The target, a CdiI immunity protein domain-containing protein from Mycobacteriaceae (possibly just one domain of it): MTRADDFDNTSWKLRQFFGAYFHEDWSLDANDTEEVVEQYLAENRVSPEQAAKLAARIDQIIATHPESELKRVLFDTWGSYYAATAPETYATWLAEIAARFRQVT

The starting binder, a 113-residue nanobody: DVQLVESGGGLVQPGGSLRLSCAASESISDPYYSAWYRQGPGEQRELVAVIISESLIKYADSVKGRFTISRDNAKNMVYLLMSNLRPEDTAVYYCNRGSNGPWGQGTQVTVSS

This is the structural model for those sequences.
């Protein structure tokens, strides 16, 4: 597996995370982002290595898009229905998720 | 768990500068990011700046180019350098290392002509 294939595999998994866990009715299954992320980690038995790769990919999303584009990008490219409201921004929402992934042991 | 104490606020004329400081009771390298928020009179708290890593910093559009966030991990300090201040920057400023973390009392910044 090349680095390009590994990057694409991580992006595919991240798309599955957003699409499956932040789907249109996600708030019927969970009260907040923390609960969603814990469900994902538990149900998929995510390893520390994989979680770190997911976190790094999230950082790239934050780094490559201004805040004004993030809602659209997250919906169109990543399948997320999450709606951030002040004081939360999409950047800090993503940073919280990445931070939790980096704590996987 | 972490206590964050803001300081450096005050009364300043439009166009002036202030440097806010945030002292953390524990290492801020453990937090995943550090941020400054503000809340103006009758307004909701809003993000002003966030530092996720040395190479990943974001600002609210209203302060971009005027404010600079930085941190000193060795001293457990987060800073907000505010330049070219405007009356609409009047608010209580809070530092935090996550949207779910505890909020301190904040530091008042008043920009008045």
């Amino acid at each position: 597996m090349t680095r390009a294939d590994d990057f694409d595999n991580t992006s595919w998994k991240l798309r599955q995370f957003f699409g499956a866990y932040f789907h249109e009715d996600w708030s019927l299954d969970a009260n907040d982002t923390e609960e969603v992320v814990e469900q994902y980690l538990a149900e998929n038995r995510v390893s520390p290595e994989q979680a770190a790769k997911l976190a790094a990919r999230i950082d790239q999303i934050i780094a490559t898009h201004p805040e004004s584009e993030l809602k659209r990008v997250l919906f169109d490219t990543w399948g997320s229905y999450y709606a951030a409201t002040a004081p939360e921004t999409y950047a800090t929402w993503l940073a919280e998720i990445a931070a939790r992934f980096r704590q996987v042991t | 768990d972490v206590q964050l104490v803001e300081s450096g606020g005050g009364l300043v004329q439009p166009g002036g500068s202030l440097r806010l400081s945030c002292a953390a009771s524990e290492s801020i390298s453990d937090p995943y990011y550090s941020a400054w928020y503000r809340q103006g009179p009758g307004e909701q708290r809003e993000l002003v700046a966030v530092i996720i890593s040395e190479s990943l910093i974001k600002y609210a559009d209203s302060v971009k180019g005027r404010f600079t966030i930085s941190r000193d991990n060795a001293k457990n300090m987060v800073y907000l350098l505010m330049s070219n201040l405007r009356p609409e920057d009047t608010a209580v400023y809070y530092c935090n290392r996550g949207s779910n973390g505890p909020w301190g009392q904040g530091t008042q910044v008043t920009v008045s002509s």

The site was mostly helical, spanning target D59 to A63 and A91 to Q103, with adjoining loops. Numbering is sequential along each chain, not an antibody scheme, and residues are the binder's unless assigned to the target. All structures and outcomes here were computed, with the effect of each change inferred from a predicted complex and never measured.

At the start, CDR1 residue Y32 hydrogen-bonded to target Q103, while Y33 lay across target T92, A95 and E96 and hydrogen-bonded to the glutamate. In CDR2, V50, I52 and L56 covered target T92, A95, D59, I62 and A63, and K58 hydrogen-bonded to the backbone of target I62 and H65. Framework residues Y37, R45 and L47 met target P87, T89 and T92. The backbone of S99 in CDR3 bonded to target E96.

Round 1 combined P31->G in CDR1 with N100->R and G101->Q in CDR3, and scored far above the starting design. N100 had only grazed target E34, whereas the arginine lay against it and formed salt bridges with both target D32 and E34. G31 gained a faint contact with target A99, and position 101 stayed clear of the target. A positive charge beside two carboxylates was the likeliest source of the gain, though it was not tested alone. All three mutations were carried forward in the new incumbent.

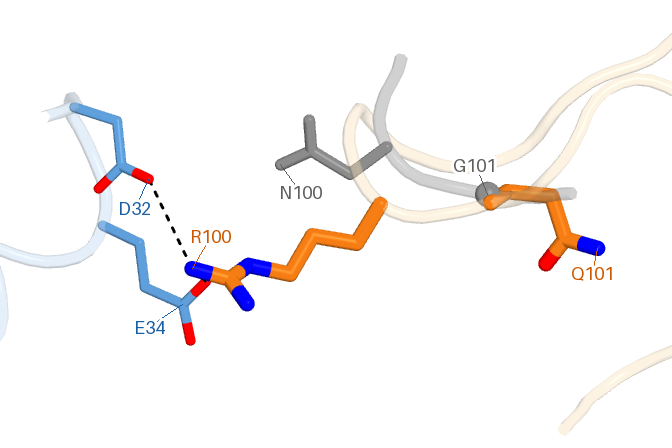
N100->R and G101->Q near target D32 and E34, with old side chains gray, new ones orange and target residues blue. Here and below, any dashes link polar atoms that lie close in one sampled model; some don't hold up in repeat predictions, and the text doesn't count them.

Round 2 made Y32->E, I52->Y and S99->H, one in each CDR, and was predicted to bind far worse than the incumbent. Y32 had rested on target A99, I52 on target I62 and A95, and S99 had held target E96 through both backbone and side chain. The variant could not be placed reliably, so its contacts were unknown. Rings at 52 and 99 may have crowded places suited to smaller residues.

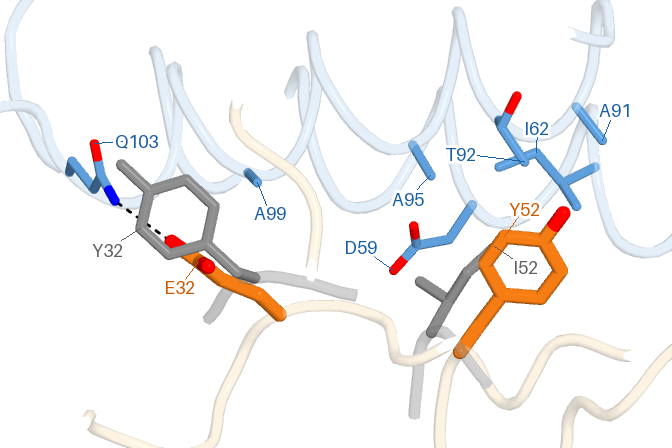
I52->Y and Y32->E, with target I62, A95, A99 and Q103.

In round 3, Y33->Q, K58->E and R100->N were together computed to be highly unfavorable, and the binding position became uncertain. The set removed the ring over target A95 and E96, the lysine that bonded to the target backbone, and the new salt bridges. Glutamate cannot donate hydrogen bonds to backbone carbonyls as lysine can, but any of the three losses could have mattered.

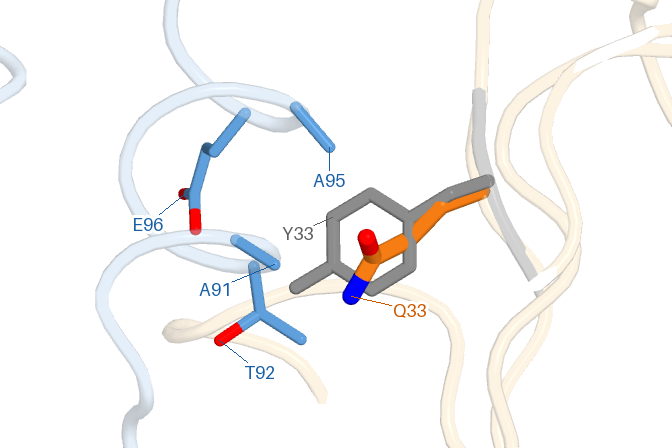
Y33->Q laid onto the earlier design's pose, beside target T92, A95 and E96.

Round 4 tried G31->N, I52->R and S99->Y, which scored far below the incumbent. No dependable complex emerged. Arginine brought a long, charged side chain to the nonpolar patch of target I62 and A95, and tyrosine replaced the small serine bonded to target E96. Both were plausible mismatches, while G31 had little direct contact to lose.

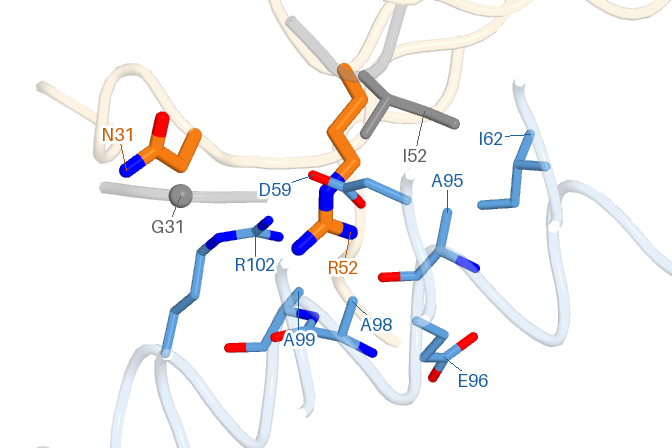
I52->R and G31->N laid onto the earlier design's pose, near target I62, A95, A99 and R102.

With K58->M, G98->K and S99->H, round 5 was predicted to bind much worse. Methionine kept roughly the length of K58 but lacked the amine that had bonded to target I62 and H65. In CDR3, G98 and S99 had both been next to target E96. A lysine there might seem complementary, yet the model found no convincing arrangement for this combination.

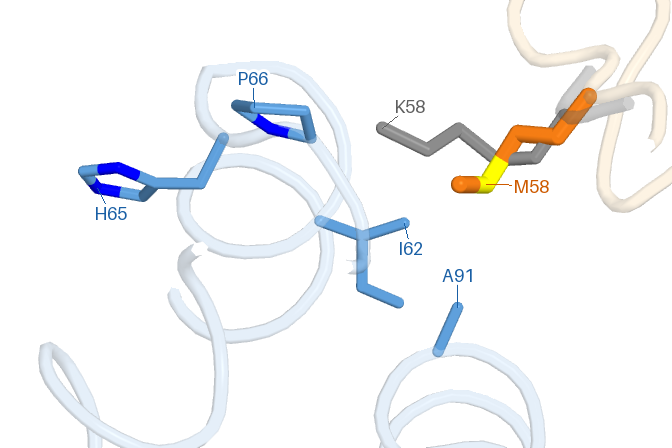
K58->M, with target I62, H65, P66 and A91.

Round 6 brought together G31->L, Y33->F and, in CDR2, E54->G, and the result was computed to be strongly unfavorable. L31 leaned on target R102, where glycine had only brushed target A99. F33 still covered target A95 and E96 and also met T92, and position 54 was out of contact in both designs. These contacts did not explain the drop. Losing the tyrosine hydroxyl or altering the loop shapes might have contributed.

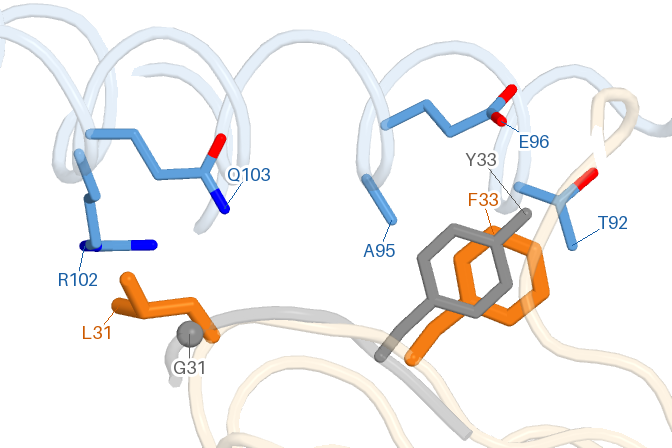
Y33->F and G31->L, with target T92, A95, E96 and R102.

The round 7 pair, Y33->S and K58->N, scored far below the incumbent and left the nanobody's placement unresolved. Both new side chains were polar but short. Serine could hardly cover target A95 and E96 as the ring had, and asparagine probably could not reach the backbone of target I62 and H65.

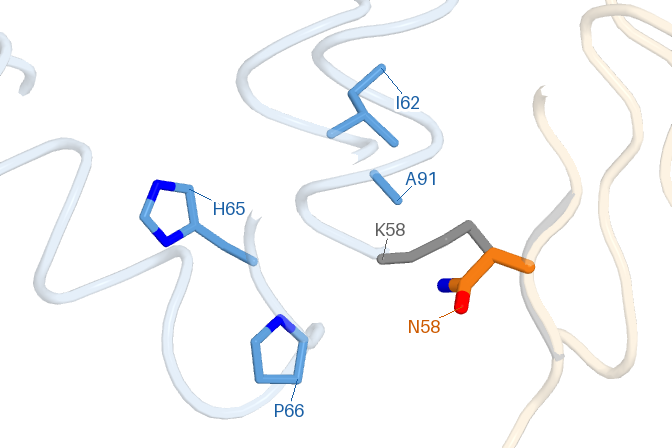
K58->N laid onto the earlier design's pose, near target I62, H65 and P66.

Round 8 paired G31->F with R100->N, and predicted binding was far worse. Restoring asparagine removed the charge facing target D32 and E34, and phenylalanine put a bulky ring where glycine had skimmed target A99. There was no trustworthy complex to inspect. The starting design had docked with N100, so that reversion alone seemed an incomplete explanation.

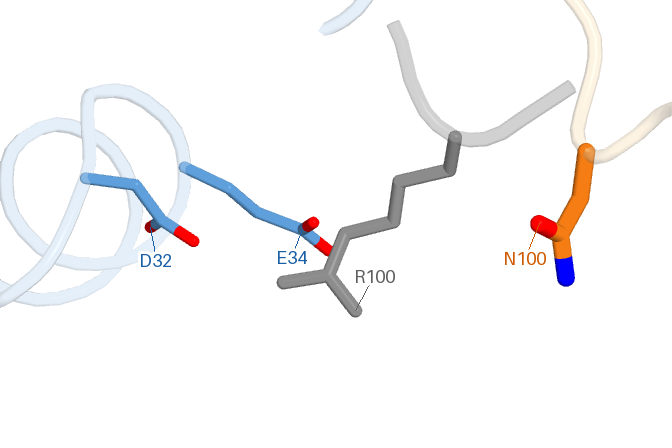
R100->N laid onto the earlier design's pose, beside target D32 and E34.

Y33->L, I52->P and R100->Q made up round 9, which was computed to be very unfavorable and gave no settled binding position. Y33 and I52 had both touched target A95. Their replacements were nonpolar but differently shaped, and proline may also have distorted the CDR2 backbone. Glutamine, being neutral, could not form salt bridges with target D32 and E34.

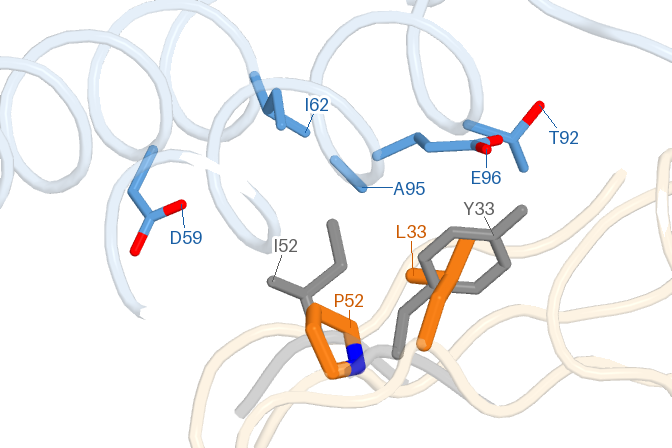
I52->P and Y33->L laid onto the earlier design's pose, with target I62, T92, A95 and E96.

Round 10 introduced D30->T in CDR1, L56->F and R100->S, and scored far below the incumbent. D30 had been only marginally in touch with target Q103, but L56 had sat against target D59, I62 and A63. A rigid ring may have fitted that helix surface poorly, and serine gave up the charge at 100. The predicted complex was too uncertain to check either idea.

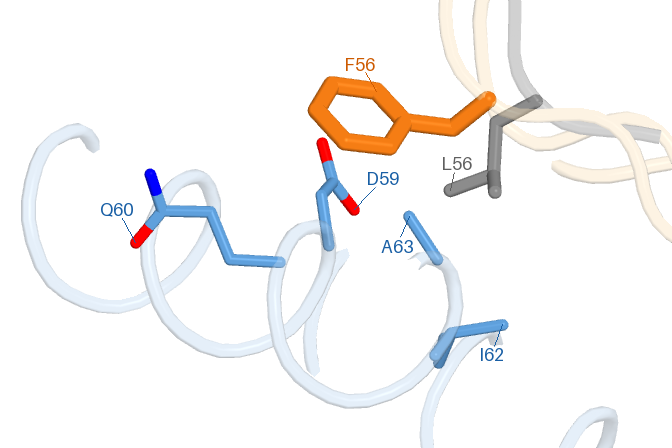
L56->F, with target D59, Q60, I62 and A63.

Round 11, with D30->I, Y33->Q and S99->Y, was predicted to bind far worse, and could not be docked with confidence. Y33 and S99 had both engaged target E96, one with its ring and the other through hydrogen bonds. Here the charge at 100 was intact, which suggested that it could not hold the interface together unaided.

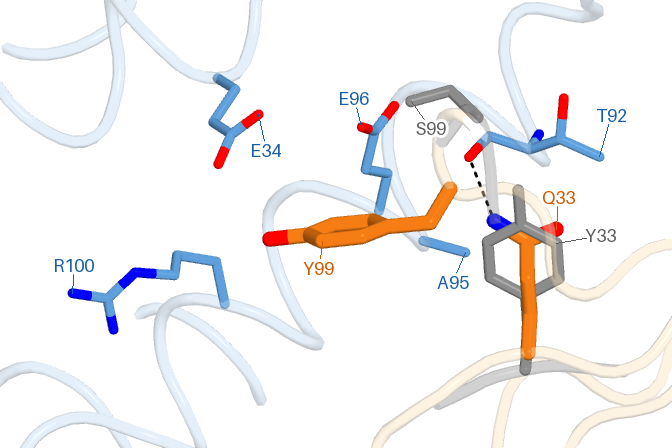
Y33->Q and S99->Y, with target E34, T92, A95 and E96.

For round 12 the mutations were D30->E, I52->F and L56->Y, a set computed to be highly unfavorable. The change at 30 kept the charge at a peripheral position. The others put two aromatic rings where branched aliphatic side chains had shared target I62. Crowding was a reasonable guess, although no reliable structure was available to show it.

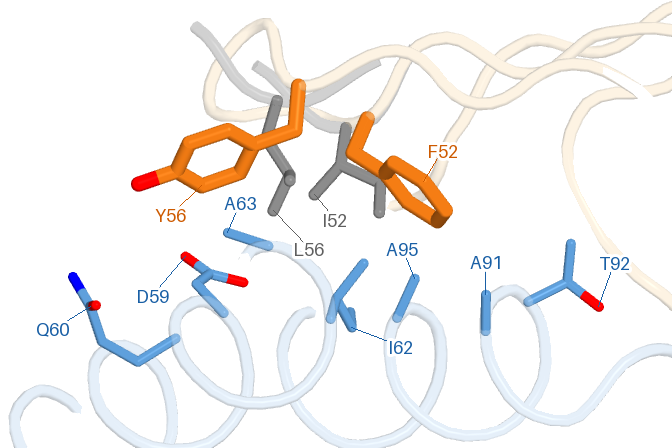
I52->F and L56->Y, with target D59, I62, A63 and A95.

Round 13 changed three consecutive CDR3 residues, G98->Y, S99->D and R100->S, and scored far below the incumbent. Y98 gained contacts with target E96, A99 and R100, but D99 and S100 no longer engaged the target. The hydrogen bonds to target E96 and the salt bridges to target D32 and E34 were gone, and the aspartate may have been repelled by this acidic surface. The ring's added contacts did not compensate.

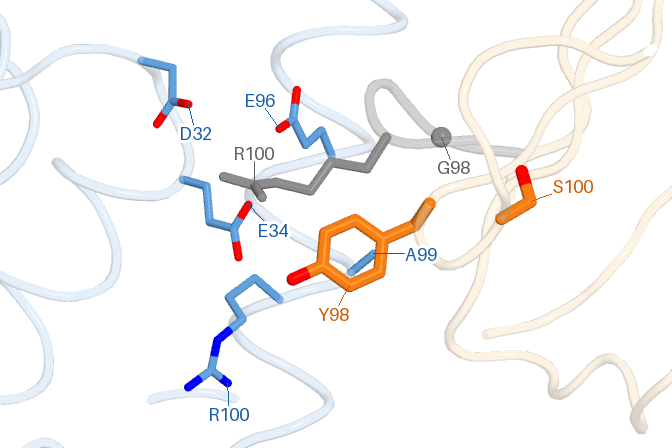
G98->Y and R100->S, with target D32, E34, E96, A99 and R100.

Round 14 tested D30->Y, L56->V and R100->K, and was predicted to bind worse than the incumbent. Lysine preserved both salt bridges, to target D32 and E34. The shorter V56 kept target I62 and A63 but lost D59, while position 30 traded a glancing contact with target Q103 for one with target R102. Reduced coverage at 56 was the most visible cost, though not an isolated one.

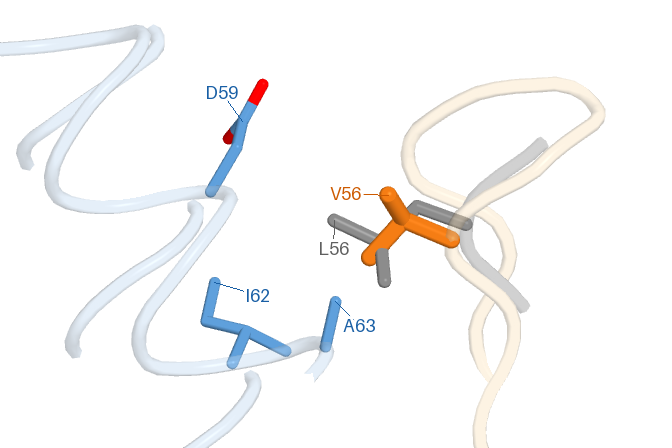
L56->V, with target D59, I62 and A63.

In round 15, the CDR1 mutations D30->F, Y32->N and Y33->G were computed to be strongly unfavorable. They stripped away both rings that had lain along the target helix at A95, E96 and A99, and the nanobody no longer had a well-defined position. A new ring at 30, on the rim of the site, was apparently no substitute.

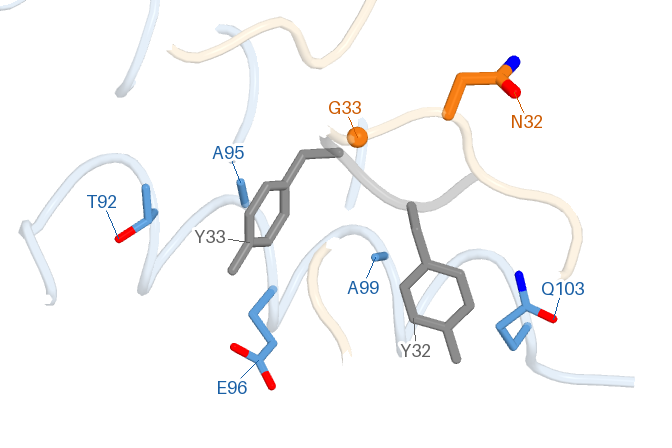
Y32->N and Y33->G laid onto the earlier design's pose, with target A95, E96, A99 and Q103.

Round 16 combined S53->T in CDR2 with R100->K and scored above the incumbent. T53 made light contact with target D59, which serine had not. K100 kept the salt bridge to target D32 and still lay against target E34, though without a salt bridge there. The contacts did not clearly account for the gain, but suggested that lysine was tolerated and that the loss in round 14 came from its companions. Both mutations were carried forward, and this design became the incumbent.

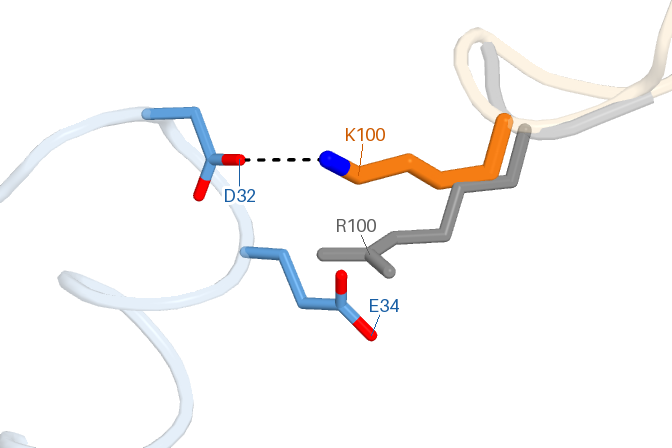
R100->K, with target D32 and E34.

Round 17 applied G31->L and G98->L to that design, and predicted binding was far worse. G31 had skimmed target A99, R102 and Q103, whereas L31 pressed on R102 alone. L98 lost the glycine's slight contact with target E96. The glycines may have let their loops sit close to the helix, or adopt shapes that leucine disfavors.

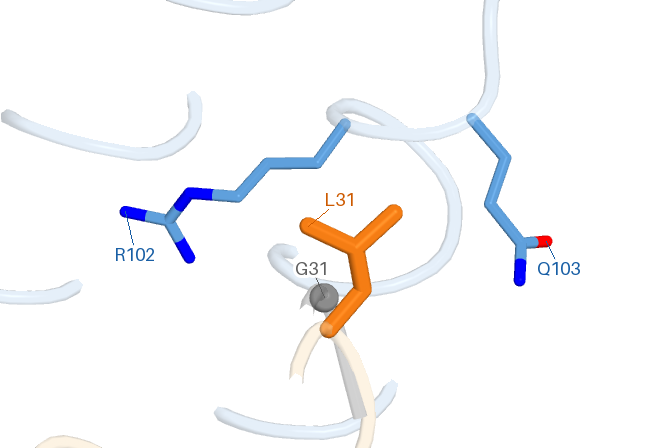
G31->L, with target R102 and Q103.

Round 18 made G31->L and S99->T, which scored far below the incumbent. L31 again rested on target R102. Threonine retained a hydroxyl, yet both hydrogen bonds to target E96 disappeared, perhaps because its branch shifted the loop. Since L31 had also featured in two other large losses, the blame could not be assigned to threonine alone.

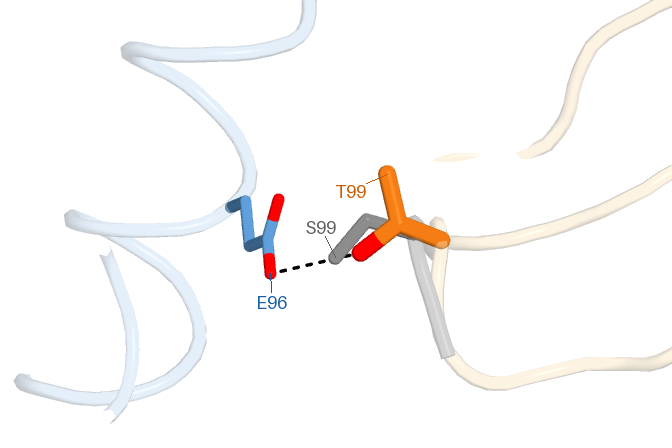
S99->T, with target E96.

The best design overall came from round 16 and carried P31->G, S53->T, N100->K and G101->Q. It scored far above the start and had a confidently predicted interface: DVQLVESGGGLVQPGGSLRLSCAASESISDGYYSAWYRQGPGEQRELVAVIITESLIKYADSVKGRFTISRDNAKNMVYLLMSNLRPEDTAVYYCNRGSKQPWGQGTQVTVSS

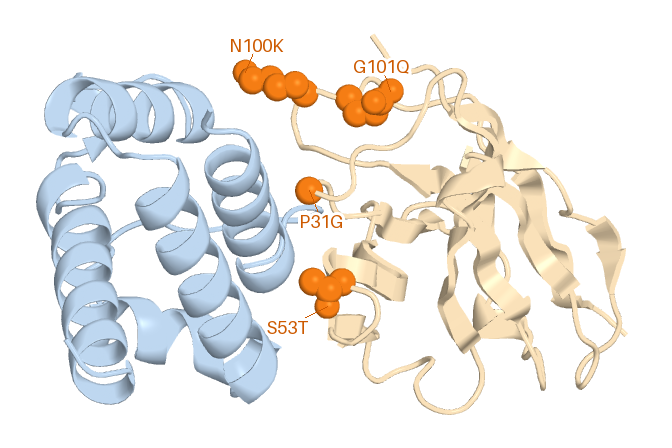
The final complex, with the target pale blue, the binder pale orange and side chains that differ from the start as orange spheres.

The predictions favored a close-fitting nonpolar center with polar anchors around it. The center was Y33 over target T92, A95 and E96, together with branched aliphatic I52 and L56 around target I62. The anchors were lysine at 58 for the backbone of target I62 and H65, serine at 99 for target E96, and lysine or arginine at 100 for target D32 and E34. Y37, R45, L47 and V50 covered target P87, T89 and T92, but were never varied. Glycine was the favored residue at 31 and 98.

The predictions argued against replacing the tyrosines at 32 and 33, putting rings, arginine or proline at 52, enlarging or shortening 56, and removing the positive charge at 58 or 100. They also disfavored bulk at 31 and 98 and every replacement tried for S99. Because each round changed several residues, these preferences were inferred from combinations, and none was established for one position alone.